Q: The target is a DUF5655 domain-containing protein from Micrococcales: MTDEQRAWTVDDHLRDADPAHVELWRQVVALVEACGPVEVHAHKTTVTFAGTRRGFAGARPTRHGVDGFLDLQREVGPDPRIVHVSPYTKRLFVHRFRITSAADLDDEFAGWVREAYAVGAGAHLS

The starting nanobody, numbered sequentially along its chain, is: QVQLVESGGGLAQAGGSLRLSCAASGRTSSDYNMAWFRQPPGKEREFVAAGNWLTGRTYYADSVKGRFTISRDNAKNTVYLQMNSLKPEDTAVYYCAAGIVLRSTREEYYSYWGQGTQVTVSS

Predicted starting complex, target first:
């Protein structure tokens, strides 16, 4: 009876999206997977990623590319890939991002994903 | 709601090959990581191989790397384990598993399990 919390699927977000943006989304997922074990949860609005302690990121393909978020312990400086930063708790800031090409998925972006993964493992609690 | 059924087990000679199948039925589009585990006689169940259908990545236990290949037919919703160069120590009950945790070798991260299929490798 685990299915009641999983009314939505990853395919609900992918099947009608631009194939190029789906491929870009898979590259974002690969960066997340590279950090370690991660739970994938599909919701009505997006797909989220959770570590051992909590969710830390989300991403979906859109008509613009890939929209998503990263929970970080700091505010990153100005960057065209970061469209909005909002406080979530005293120690966490939600960074909403938009990725429009594979070039946006550079070492700096991968570093932000690793920072978010650490939040998913509870780094912000120490 | 997801049901996994293994098939293809049986008796093989050392050095031989077997191909295991795991057919998934029910609501299967939410399962992102599929894996094979095995339980040798008198031992704890251990990881064999995993495939992530979202990214295409595969992972293998060191003891089977180079000999076993995991693959998936999305159209048939079926995962395979091609086992080559079989050894007597590969004798075990083999289980197919599915779950939402990517890059996982730990069985507690898998929510759905098949009933198991026996593989016996004679010397």
């Amino acid at each position: 009876m685990t299915d009641e919390q999983r009314a939505w699927t990853v395919d609900d977000h992918l099947r009608d999206a631009d194939p190029a943006h789906v491929e870009l989304w898979r590259q974002v997922v690969a960066l997340v997977e590279a950090c370690g074990p991660v739970e994938v949860h599909a919701h009505k609005t997006t797909v989220t990623f959770a570590g051992t302690r909590r969710g830390f990121a989300g991403a979906r393909p859109t008509r613009h590319g890939v929209d998503g978020f990263l929970d970080l312990q700091r505010e990153v400086g100005p960057d065209p890939r970061i469209v909005h930063v909002s406080p979530y708790t005293k120690r966490l800031f939600v960074h909403r991002f938009r990725i429009t090409s594979a070039a946006d998925l550079d070492d700096e972006f991968a570093g932000w994903v690793r920072e978010a993964y650490a939040v998913g493992a509870g780094a912000h609690l120490s | 709601q997801v049901q996994l059924v293994e098939s293809g087990g049986g008796l093989a000679q050392a050095g031989g090959s077997l191909r295991l199948s795991c057919a998934a039925s029910g609501r299967t589009s939410s399962d992102y990581n599929m894996a094979w585990f095995r339980q040798p006689p008198g031992k704890e169940r251990e990881f064999v191989a995993a495939g992530n259908w979202l990214t295409g990545r595969t992972y293998y236990a060191d003891s089977v790397k180079g000999r076993f290949t995991i693959s998936r037919d999305n159209a048939k919703n079926t995962v395979y384990l091609q086992m080559n160069s079989l050894k007597p120590e590969d004798t075990a009950v083999y289980y197919c598993a599915a779950g939402i945790v990517l890059r996982s070798t730990r069985e507690e991260y898998y929510s759905y399990w098949g009933q198991g299929t026996q593989v016996t490798v004679s010397s």

A: All structures and binding outcomes here are computed predictions, not laboratory measurements.

Q: What does I100V do in the binder's CDR3?

A: It ranks lower than the start. Ile100 makes a backbone-to-backbone hydrogen bond with the target's Val40. Valine could in principle do the same, yet the variant has no reliable pose, which that contact does not explain.

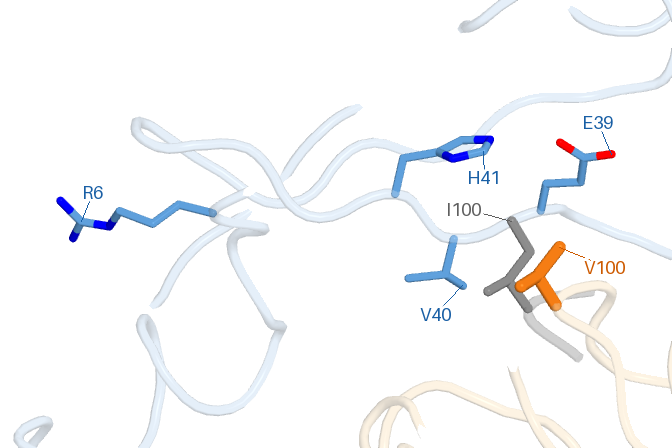
I100V near Arg6, Glu39 and Val40, with the old side chain gray, the new one orange and target residues blue. Throughout, dashed lines are the polar contacts of just the one model drawn; the text follows the consensus of the predictions, so the two can differ.

Q: And Y32W, in CDR1?

A: Predicted binding is weaker than the start's. Tyr32 rests against the target's Val10 and Val40, whereas the tryptophan variant cannot be placed with confidence. The larger ring may not fit.

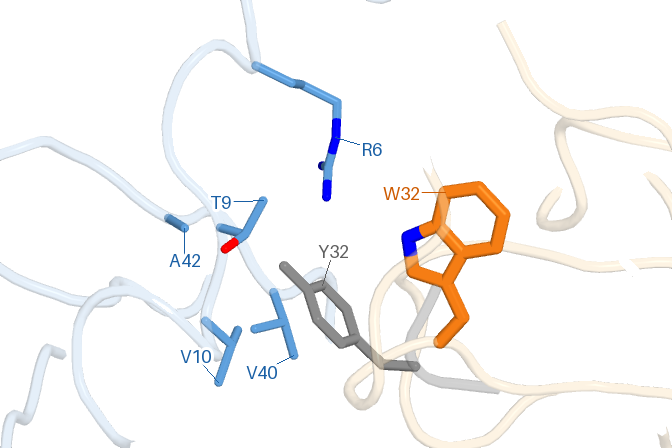
Y32W overlaid on the earlier pose, near target Val10 and Val40.

Q: What about N52S in CDR2 together with I100H?

A: The pair is expected to enhance affinity and becomes the running best. Ser52 keeps the hydrogen bond to the target's Glu33, and His100 the backbone bond to Val40. The binder's Thr55, Tyr59 and Leu102 now press against Glu33, while Tyr32 loses target Val10 and Leu102 loses target Val38. Neither substitution can be credited alone.

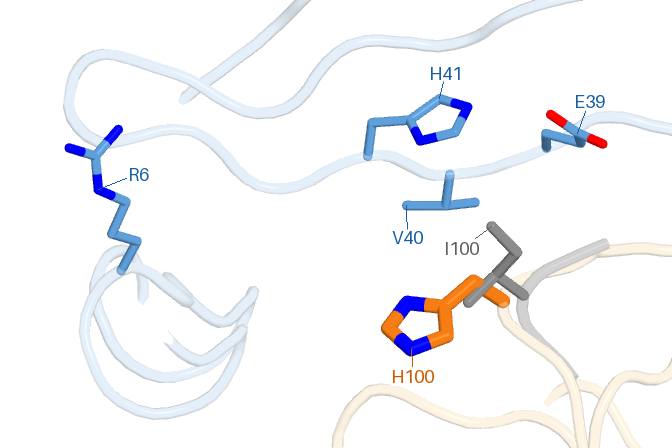
I100H beside target Arg6, Glu39 and Val40.

Q: How does N33M in the binder's CDR1 fare?

A: It ranks higher and is carried forward. Neither asparagine nor methionine touches the target steadily, so the effect is probably indirect. In CDR3, Val101 gains contact with the target's Pro37 and Glu39, and Leu102 regains Val38.

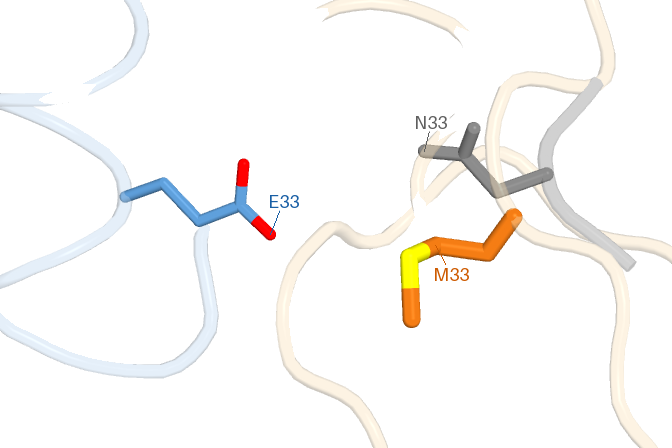
The binder's N33M, shown with the target's Glu33.

Q: What happens with T55S in CDR2?

A: It is expected to reduce affinity. Serine retains threonine's contacts with the target's Val29 and Ala30 and its hydrogen bond to Glu33, but no longer packs against Glu33. The missing methyl group may loosen the fit, despite a new backbone bond from the binder's Trp53 to target Arg26.

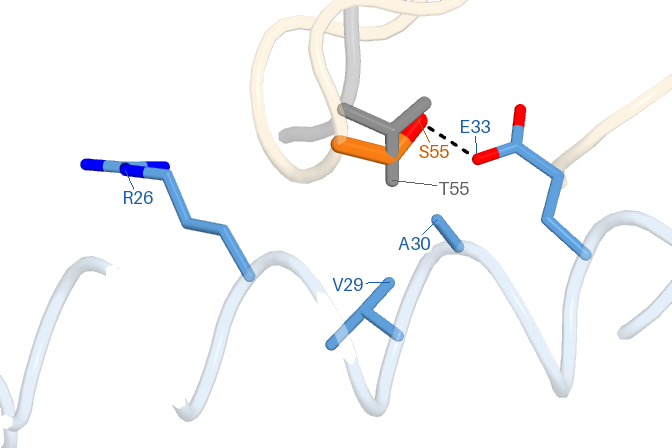
T55S beside target Val29, Ala30 and Glu33.

Q: And R103L, in CDR3?

A: That ranks far lower. Arg103 hydrogen-bonds to the backbone of the target's Glu33 and Ala34, at the end of a helix, and lies against Glu33 and Gly36. Leucine's side chain cannot donate such bonds, which may be why no dependable pose emerges.

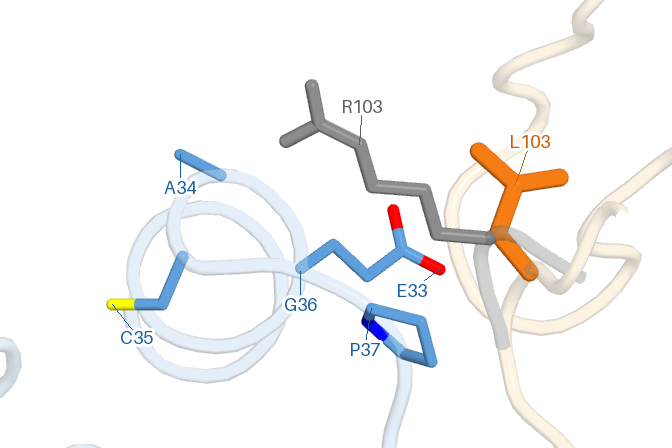
R103L near target Glu33, Ala34 and Gly36.

Q: What do R27I and Y32D do together in CDR1?

A: Predicted binding is much weaker, with no trustworthy pose. Arg27 only grazes the target's Arg6 in the running best, while Tyr32 contacts Val10 and Val40. A charge beside those valines could be costly, but the two effects cannot be separated.

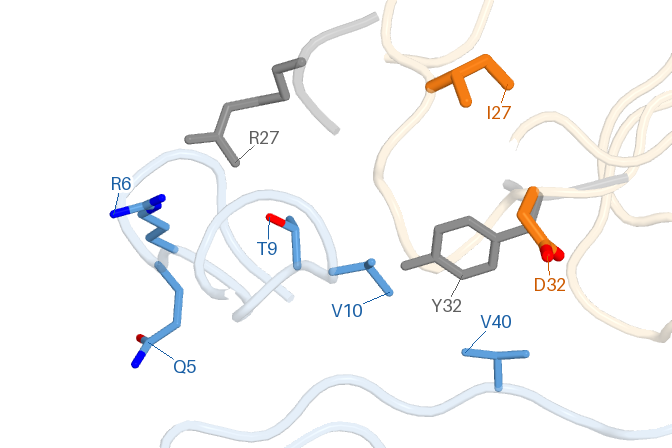
Y32D and R27I overlaid on the earlier pose, near target Arg6, Val10 and Val40.

Q: What about Y32T with R103K?

A: This ranks below the running best. Thr32 touches the target's Val40 but not Val10. Lys103 still lies against Glu33 and Gly36 but lacks arginine's hydrogen bonds to the target backbone. Either loss could contribute.

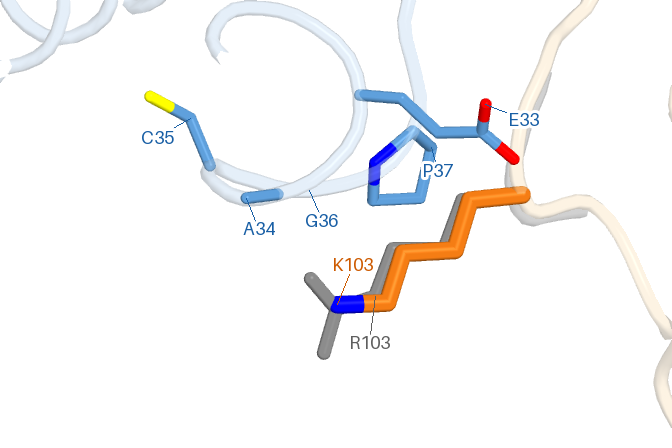
R103K near target Glu33, Ala34 and Gly36.

Q: How does T55Q compare?

A: It is expected to reduce affinity sharply, and its placement is uncertain. Glutamine can hydrogen-bond, but is probably too long for threonine's niche against the target's Val29, Ala30 and Glu33.

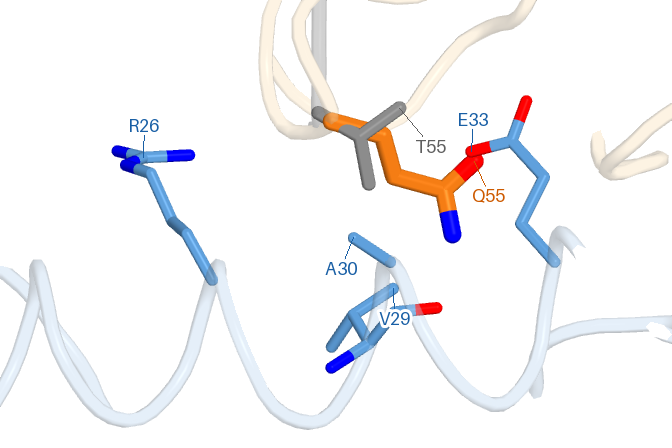
T55Q overlaid on the earlier pose, beside target Val29, Ala30 and Glu33.

Q: And T55P?

A: Proline also ranks far lower, without a reliable pose. It lacks the hydroxyl that threonine offers the target's Glu33, and its ring may distort the binder's loop.

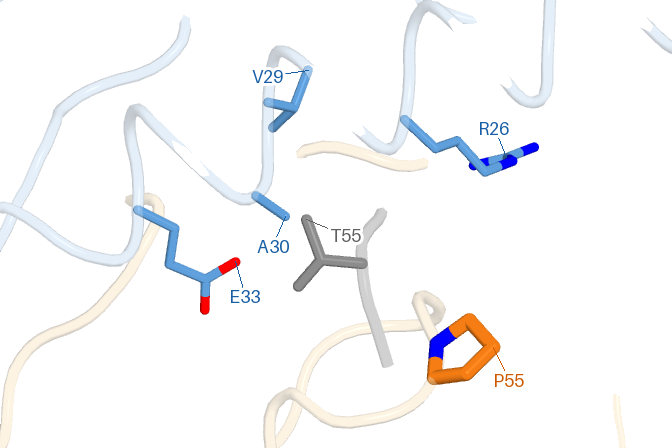
T55P overlaid on the earlier pose, beside target Val29, Ala30 and Glu33.

Q: What happens when Y32R accompanies R103L?

A: Predicted binding is far weaker, and no convincing pose remains. The pair removes the tyrosine lying on the target's Val10 and Val40 and the arginine bonded to its backbone. R103L alone already ranks far lower, so this says little about Arg32.

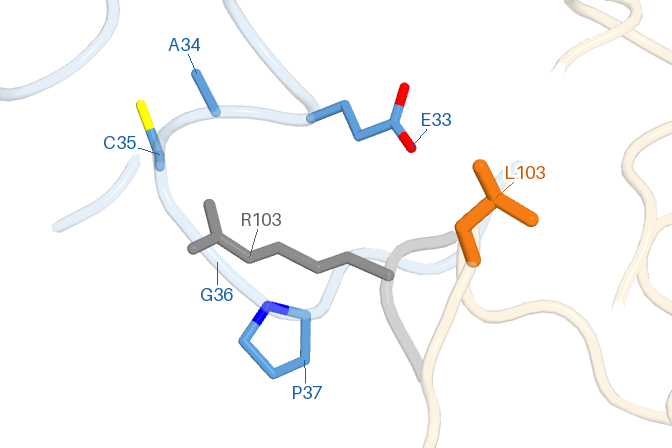
R103L beside target Glu33, Ala34 and Gly36.

Q: What does T55V do?

A: It ranks far lower. Valine is shaped like threonine and still touches the target's Val29 and Ala30, but loses both the packing and the hydrogen bond with Glu33. The binder's Arg57 gains a salt bridge to Glu33, while Val101 loses target Pro37 and Glu39. Since serine costs less, the hydroxyl seems to matter more than the methyl.

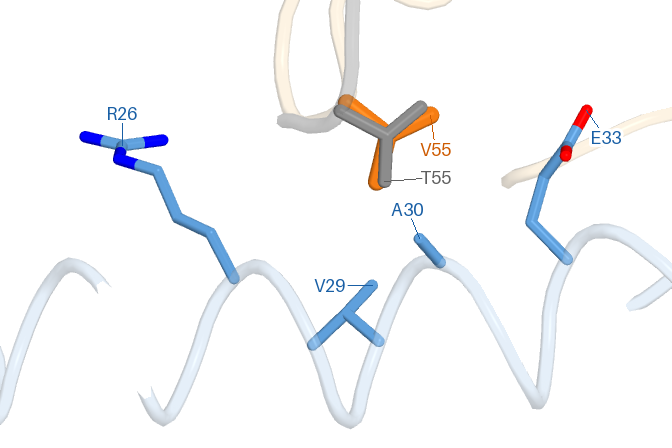
T55V beside target Val29, Ala30 and Glu33.

Q: And L54W, in CDR2?

A: It is expected to reduce affinity. Tryptophan keeps leucine's contacts with the target's Trp25 and Val40 and the backbone bond to Arg26, and adds Val10. The binder's Arg27 and Asp31 gain hydrogen bonds to the target backbone, while Val101 loses Pro37 and Glu39. These contacts do not clearly explain the drop.

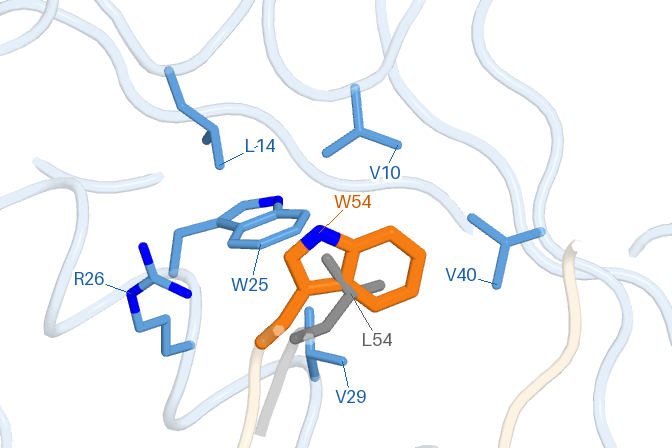
L54W among target Val10, Trp25, Arg26 and Val40.

Q: How does Y32G fare?

A: Predicted binding is stronger, making this the running best. Glycine gives up tyrosine's contacts with the target's Val10 and Val40, and the binder's Val101 loses Pro37 and Glu39. However, Arg27 now hydrogen-bonds to the backbone of target Ala7, while Asp31 meets Thr9 and bonds to the backbone of Val10. Glycine's flexibility may let CDR1 settle against this target loop.

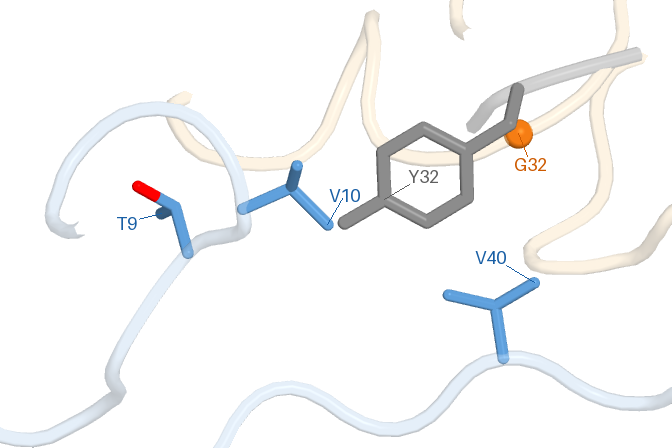
Y32G near target Thr9, Val10 and Val40.

Q: What about S52D?

A: It ranks far lower and yields no dependable pose. Ser52 by now only brushes the target's Glu33, but aspartate would bring another negative charge close to it, plausibly causing repulsion.

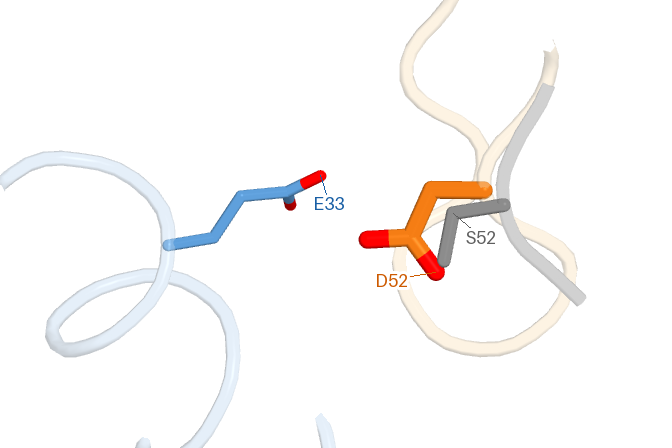
S52D overlaid on the earlier pose, near target Glu33.

Q: And S52G?

A: Predicted binding is again much weaker, with the pose uncertain. Losing a faint contact with the target's Glu33 hardly explains that. Serine may instead help hold CDR2 in shape.

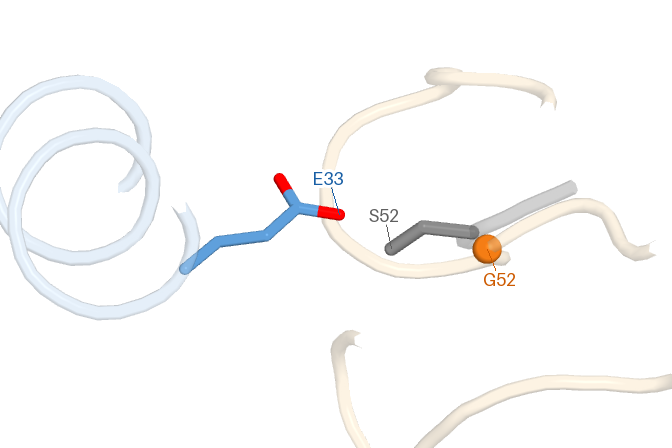
S52G near target Glu33.

Q: What does Y59N do in CDR2?

A: A large reduction in affinity is expected, and the binder cannot be placed reliably. Tyr59 hydrogen-bonds to the target's Glu33. Asparagine may be too short to reach it, and also lacks the ring's packing surface.

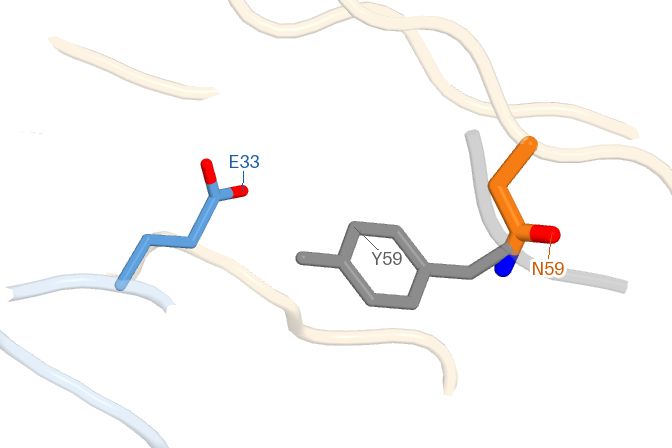
Y59N near target Glu33.

Q: What about R57N with Y59F, both in CDR2?

A: The pair ranks higher and is kept. Binder position 57 goes from packing against the target's Glu33 to hydrogen-bonding with it, while position 59 does the reverse. Arg27 also gains a bond to the backbone of target Arg6. Neither substitution is isolated, but the tyrosine hydroxyl appears dispensable when Asn57 is present.

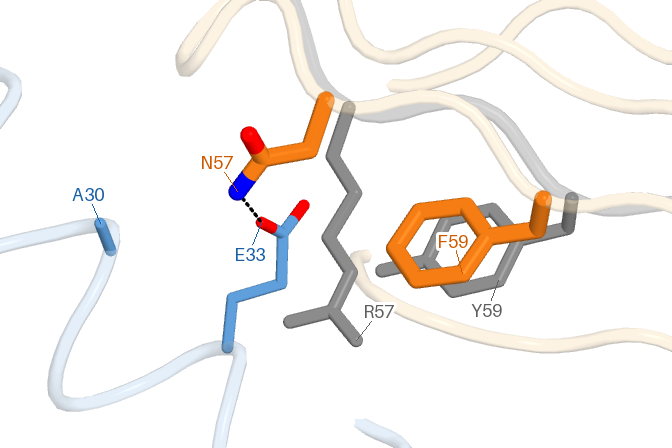
R57N and Y59F near target Ala30 and Glu33.

Q: Which design is best overall?

A: The one carrying Y32G, N33M, N52S, R57N, Y59F and I100H. It ranks far above the start and has a confidently predicted interface: QVQLVESGGGLAQAGGSLRLSCAASGRTSSDGMMAWFRQPPGKEREFVAAGSWLTGNTFYADSVKGRFTISRDNAKNTVYLQMNSLKPEDTAVYYCAAGHVLRSTREEYYSYWGQGTQVTVSS

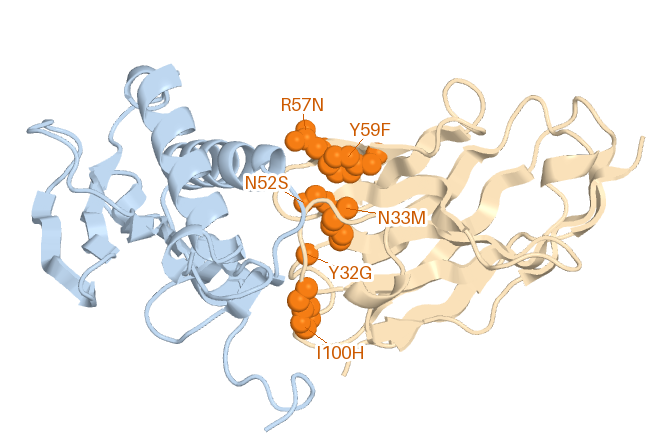
The final complex, with the target pale blue, the binder pale orange and side chains that differ from the start as orange spheres.

Q: What does this target want from a binder?

A: The predictions favor surrounding the target's Glu33 with neutral hydrogen-bond donors and close packing. The binder's Thr55 supplies both, Asn57 adds a bond and Phe59 an aromatic face, with serine preferred at 52.

Hydrophobic contact comes from the binder's Leu54, against target Val10, Trp25 and Val40, and Leu102, against Val29, Val38, Val40 and Phe49. The target's backbone is another anchor: the binder's His100 and Leu102 pair with Val40 and Val38, Arg103 bonds to Ala34, and Arg27 and Asp31 hold the stretch from Arg6 to Val10, with glycine favored at binder position 32.

In the binder, the predictions argue against tryptophan at 32 or 54, aspartate or glycine at 52, asparagine at 59, valine in place of isoleucine at 100, and giving up Thr55 or Arg103.